User: What surface does the binder cover on this target, a VOC family protein from Oscillospiraceae?

Target: MSPHQGIHHISLKTQGEAQFQQVLAFYRDVLGCPLVRTWGAGGNSGAMLDLGNTLLEVTANGAPGLKKGLFGHIAFAAADVDALAERVRAAGRPVWMGPVDQNLGGGYPIRIAFCTGPAGEDIEFFQER

Starting minibinder: SSNSAEVMLLQLRQMYRVLKELRERRRAAASAGKSEAERRLDREIEDMLERMEDYLRRFGGAQ

The two are predicted to dock like this:
Amino acid sequence: MSPHQGIHHISLKTQGEAQFQQVLAFYRDVLGCPLVRTWGAGGNSGAMLDLGNTLLEVTANGAPGLKKGLFGHIAFAAADVDALAERVRAAGRPVWMGPVDQNLGGGYPIRIAFCTGPAGEDIEFFQER
Amino acid sequence: SSNSAEVMLLQLRQMYRVLKELRERRRAAASAGKSEAERRLDREIEDMLERMEDYLRRFGGAQ
Repeated sequence: MSPHQGIHHISLKTQGEAQFQQVLAFYRDVLGCPLVRTWGAGGNSGAMLDLGNTLLEVTANGAPGLKKGLFGHIAFAAADVDALAERVRAAGRPVWMGPVDQNLGGGYPIRIAFCTGPAGEDIEFFQER
Repeated sequence: SSNSAEVMLLQLRQMYRVLKELRERRRAAASAGKSEAERRLDREIEDMLERMEDYLRRFGGAQ
């Protein structure tokens, strides 16, 4: 028995309430992640969205000039990567890679696409073949 | 079998189109005196260049 129950959430910091709301709208309305709960106000605002098998925590208290860290991106499992990529494009955000077929490590056929979220974060759509 | 050189060129062209759009937006922000937007777009441009370099390292076949 594992001493933990898996991942409860992944945290995404935004710089202020305006970016916080942009991130919520993107994940909720473009990616289809239901809003589960909210708390606080202004620069202390927070929320959790349902990613399907875990939660995304979004907070408004990010320091100015935050850069990408050691965790490169979130990858959403997708049955139809092309449809997700089109939803992102229709929302006016770039899809900077794919949809494209790849063969990960020579033994894992996949289809992937990448976009950038409103906070500058990388997001992957990932389909195992 | 896939033609990896052709796929690579198509992906680089896709990334280049995104880079071109970011540069156009950056020029517009500079002309409008929107310093915060300009700084954000500078970061996005740098990120896009980094992604293109990473792609070449992974799939370009360089030795």

Expert: Its two helices cover the target's Pro94–Gly98 loop, neighbouring strands and Lys68. All structures here, and every gain, loss or tie, are computed rather than measured. Each step alters the template, the best binder so far; replaced residues are the binder's, their partners the target's.

User: Val18 touches Pro94 and Trp96, and Tyr55 touches Met97. Arg51, near Lys68, lies against Trp96, hydrogen-bonds to Thr116 and salt-bridges to Asp122. What's the verdict on Val18Leu, Arg51Leu and Tyr55Phe?

Expert: Unfavourable, with weaker predicted binding and no reliable pose. Leucine cannot reproduce arginine's polar bonds, which may contribute.

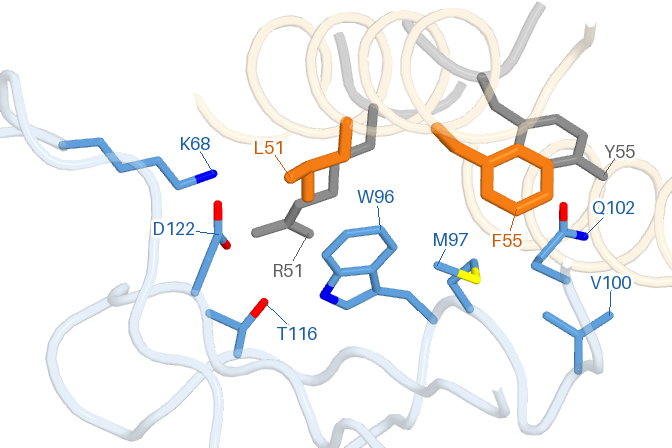
Arg51Leu and Tyr55Phe near target Trp96, Met97 and Asp122, with old side chains gray, new ones orange and target residues blue. Throughout, dashed lines are the polar contacts of just the one model drawn; the description keeps to bonds found in a majority of the models.

User: In helix 2, Met48 rests on Trp96 and Phe59 on Gln102. Would Met48Phe with Phe59Val likely compromise the binder's hold?

Expert: Yes, the predicted hold loosens, and placement becomes uncertain. Valine may be too short to replace the ring.

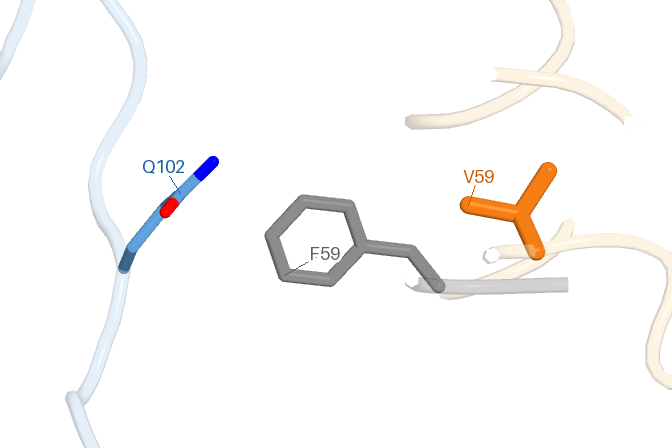
Phe59Val beside target Gln102.

User: Gln14, in helix 1, touches Met97 and hydrogen-bonds to the backbone of Val95 and Gly98. How does Gln14Tyr with Arg51Leu change affinity?

Expert: Probably lowers it. No convincing complex emerges, perhaps because both helices give up polar anchors.

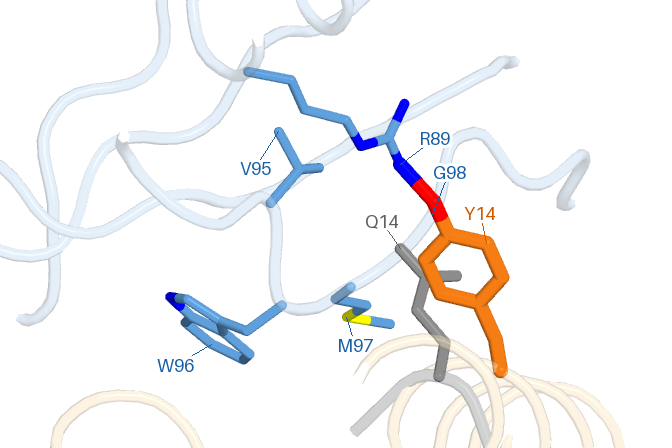
Gln14Tyr beside target Val95, Met97 and Gly98.

User: Gln11 touches Val100 and bonds to Gly98's backbone; Asp47 salt-bridges to Lys68. Do Gln11Leu, Asp47Trp and Arg51Met strengthen or weaken the complex?

Expert: They are predicted to weaken it, leaving the pose unresolved. Uncharged side chains cannot form the salt bridges, a plausible cost.

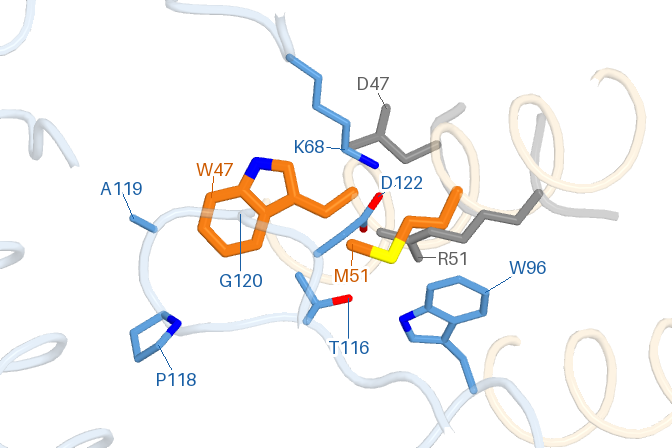
Arg51Met and Asp47Trp near target Lys68 and Asp122.

User: Gln14 and Val18 meet the target's loop, and Phe59 its Gln102. What's the verdict on Gln14Leu, Val18Phe and Phe59Leu?

Expert: Unfavourable: modelled binding falls, without a trustworthy pose. Leucine lacks glutamine's hydrogen-bonding amide, though any replacement could be responsible.

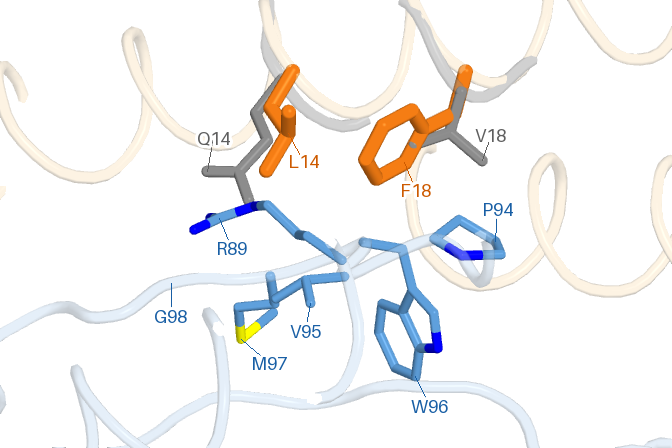
Gln14Leu and Val18Phe overlaid on the earlier pose, near target Pro94–Gly98.

User: Leu10 has no steady partner, while Met48 touches Trp96. Would Leu10Arg with Met48Trp compromise the hold?

Expert: Unlikely; the predicted hold tightens, making this the template. Arg10 stays free, and Trp48 meets Trp96, possibly offering broader aromatic contact. The pose shifts, costing Gln11 its Gly98 bond and Gln14 its Val95 and Met97 contacts.

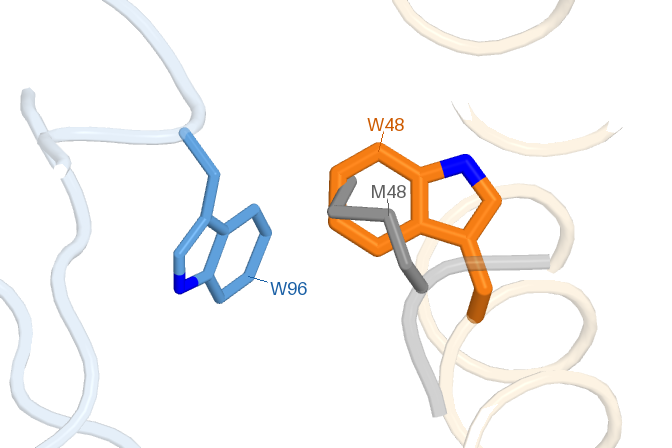
Met48Trp beside target Trp96.

User: Tyr16, in helix 1, makes no lasting contact. How does Tyr16Asp change affinity?

Expert: Probably raises it, and the replacement stays. Asp16 has no partner either, although binder Ser4 gains a hydrogen bond to Gln102. The benefit seems indirect.

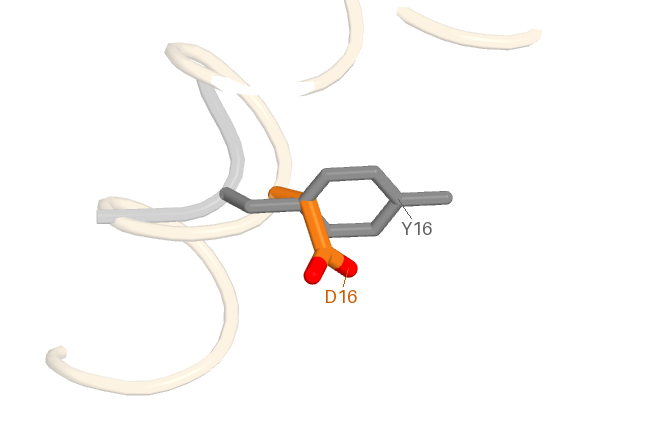
Tyr16Asp, with no target residue close enough to draw.

User: Arg51 retains its partners, and Phe59 now nestles among Gln102, Asn103, Leu104, Ile110 and Ile112. Does Arg51Leu with Phe59Ile strengthen or weaken the complex?

Expert: It greatly weakens the modelled complex, and no dependable pose remains. Losing a salt bridge and a well-seated ring together could explain that.

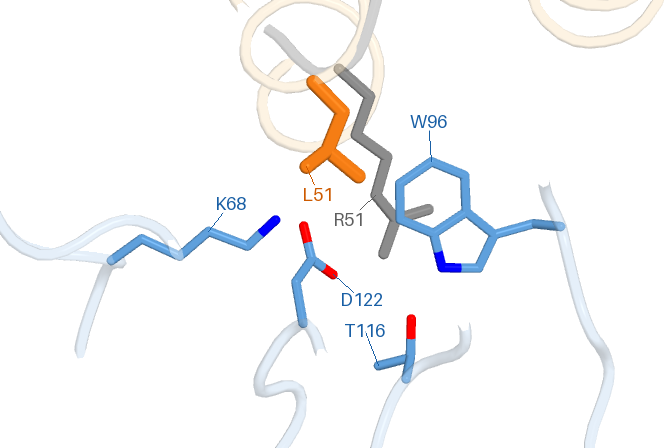
Arg51Leu overlaid on the earlier pose, near target Trp96, Thr116 and Asp122.

User: Val7 touches Val100, while Gln11 only grazes Met97, Gly98 and Val100. What's the verdict on Val7Thr with Gln11Val?

Expert: Favourable: predicted binding improves, and both enter the template. Each contacts Val100, though binder Met15 leaves Met97. Valine may suit this nonpolar spot better than a glutamine that has lost its hydrogen bond.

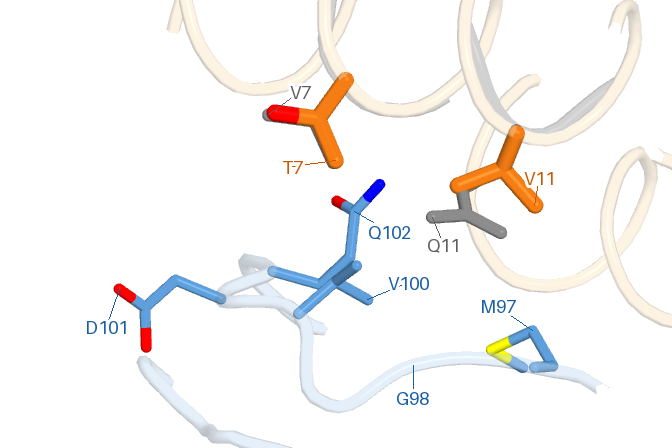
Val7Thr and Gln11Val near target Val100.

User: Arg58 leans on Leu104 and salt-bridges to Glu124, beside Phe59's patch. Would Arg58Tyr with Phe59Ser compromise the hold?

Expert: Yes, severely in the prediction, which finds no credible placement. Small, polar serine presumably leaves the hydrophobic patch uncovered, and tyrosine lacks arginine's charge.

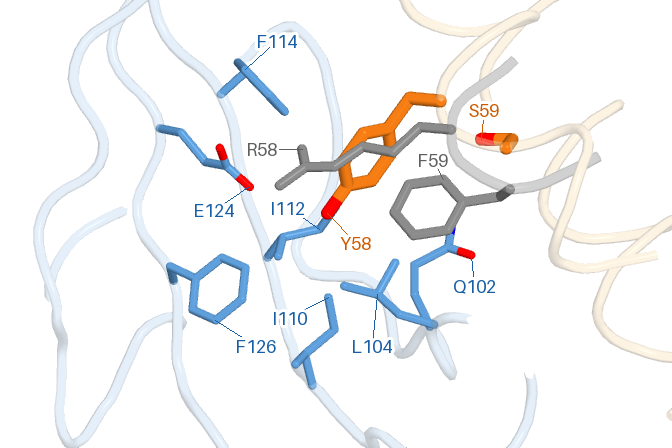
Arg58Tyr and Phe59Ser near target Leu104, Ile112 and Glu124.

User: Neither Ser2, in the opening loop, nor Ser31, in helix 1, has a steady partner. How does Ser2Pro with Ser31Gly change affinity?

Expert: Probably leaves it about unchanged, so the template stands. Gly31 stays free; Pro2 touches Asp101 and Gln102, bonding to the latter through its backbone. Binder Asn3 bonds to Asn103 and Gln14 to Val95, but the Ser4–Gln102 and Arg51–Thr116 bonds disappear, perhaps cancelling the gains.

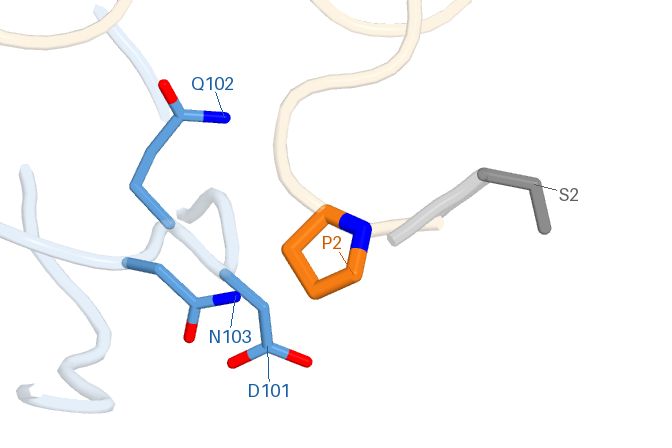
Ser2Pro near target Asp101–Asn103, with the old binder overlaid on the new pose.

User: Thr7 and Val11 touch Val100, and Trp48 touches Trp96. Do Thr7Val, Val11Ala and Trp48Gln strengthen or weaken the complex?

Expert: They weaken it sharply in the model. Val7 keeps Val100, but Ala11 loses it, Gln48 only brushes Trp96, and binder Ser4 releases Gln102. The lost packing apparently outweighs renewed loop contacts from Gln14 and Met15.

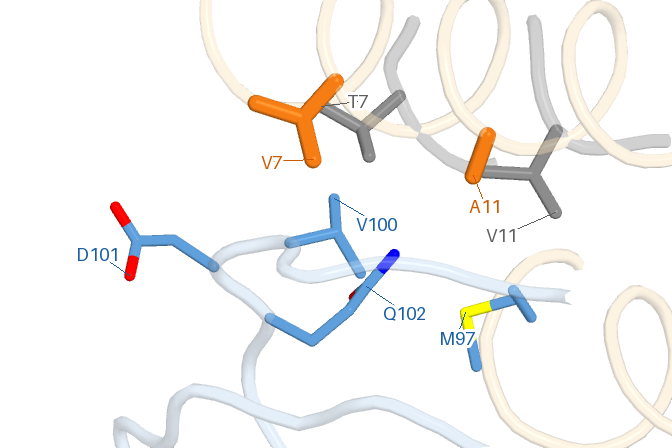
Thr7Val and Val11Ala near target Val100.

User: Tyr55 touches Met97 and hydrogen-bonds to Gln102, while Phe59 occupies its patch. What's the verdict on Tyr55Trp with Phe59Tyr?

Expert: Very unfavourable, with much weaker predicted binding and an undetermined pose. The added hydroxyl at 59 may fit poorly among hydrophobic residues, but tryptophan could share the blame.

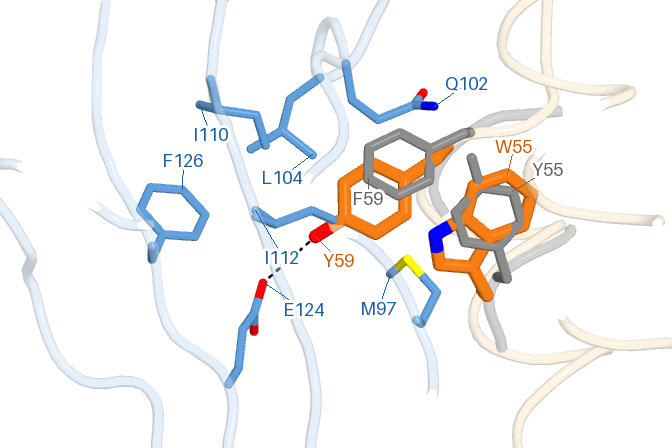
Phe59Tyr and Tyr55Trp near target Met97, Gln102 and Ile112.

User: Val18 now lacks steady contact, as does Lys20; Trp48 rests on Trp96. Would Val18Tyr, Lys20Gln and Trp48His compromise the hold?

Expert: Unlikely; the computed hold tightens, and all are kept. Tyr18 reaches Pro94 and Trp96, His48 retains Trp96, and Gln20 stays free. In a shifted pose, Val11 gains Met97 and Gln14 gains Val95 and Trp96, while the Ser4–Gln102 and Arg58–Glu124 links break. Fuller coverage of the loop may be the benefit.

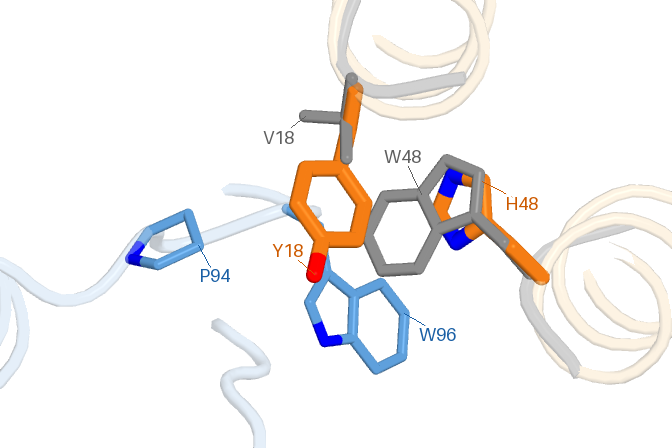
Val18Tyr and Trp48His near target Pro94 and Trp96, with the old binder overlaid on the new pose.

User: Tyr55 lies against Met97 and Gln102, hydrogen-bonding to the latter. How does Tyr55Trp alone change affinity?

Expert: Probably lowers it. Tryptophan touches both but loses the hydrogen bond, suggesting that tyrosine's hydroxyl matters. New contacts from binder Ser2 and Asn3 don't compensate.

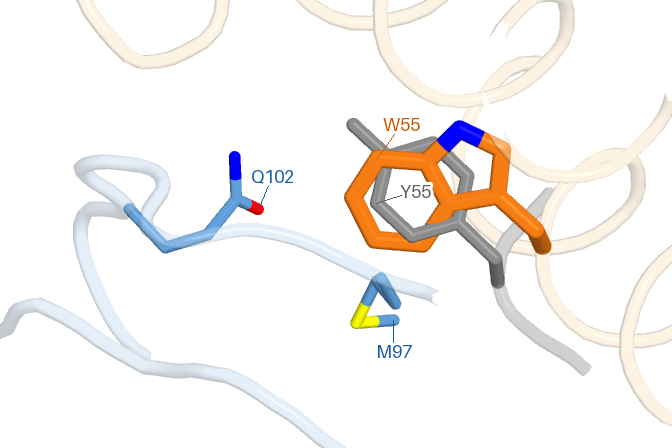
Tyr55Trp beside target Met97 and Gln102.

User: Ser2, Arg17 in helix 1 and Ala62 in the tail have no steady partners. Do Ser2Pro, Arg17Asp and Ala62Pro strengthen or weaken the complex?

Expert: They are predicted to strengthen it and join the template. Pro2 lies along Asp101–Asn103 with a backbone bond to Gln102, and binder Asn3 bonds to Gln102 and Asn103. Asp17 and Pro62 stay free. Proline may steady the opening loop, but its earlier pairing was neutral, so credit is uncertain.

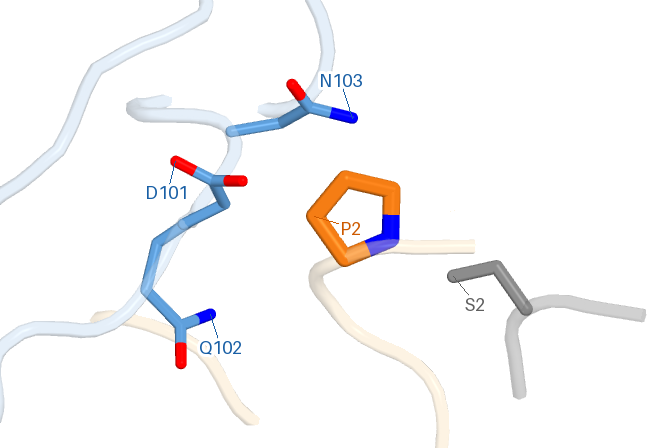
Ser2Pro beside target Asp101–Asn103, with the old binder overlaid on the new pose.

User: Which design comes out best?

Expert: That last template, predicted to bind far better than the start, with a confidently modelled interface: SPNSAETMLRVLRQMDDYLQELRERRRAAASAGKSEAERRLDREIEDHLERMEDYLRRFGGPQ

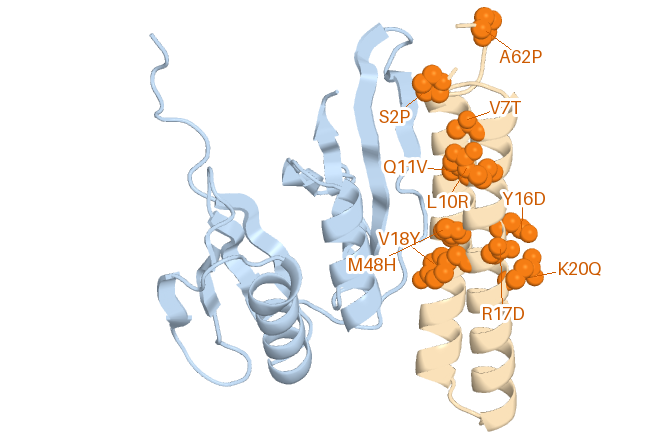
The final complex, with target pale blue, binder pale orange and side chains differing from the start as orange spheres.

User: What does this target want from a binder?

Expert: The predictions favour rings at binder positions 18 and 48, here tyrosine and histidine, against target Trp96, though phenylalanine at either appears only in losing combinations. They favour Gln14's amide facing the loop backbone, Met15 on Trp96 and Met97, compact nonpolar Val11 on Val100, and Pro2 and Asn3 along the strand at Gln102.

On helix 2, they favour Asp47 opposite Lys68, Arg51 reaching Thr116 and Asp122, Tyr55 bonding to Gln102, and Arg58 and Phe59 covering Leu104. They argue against tryptophan at 55 and, less directly, against shrinking Val11 or replacing Gln14, Arg51 or Phe59, changes that fare worse each time but always come with other replacements.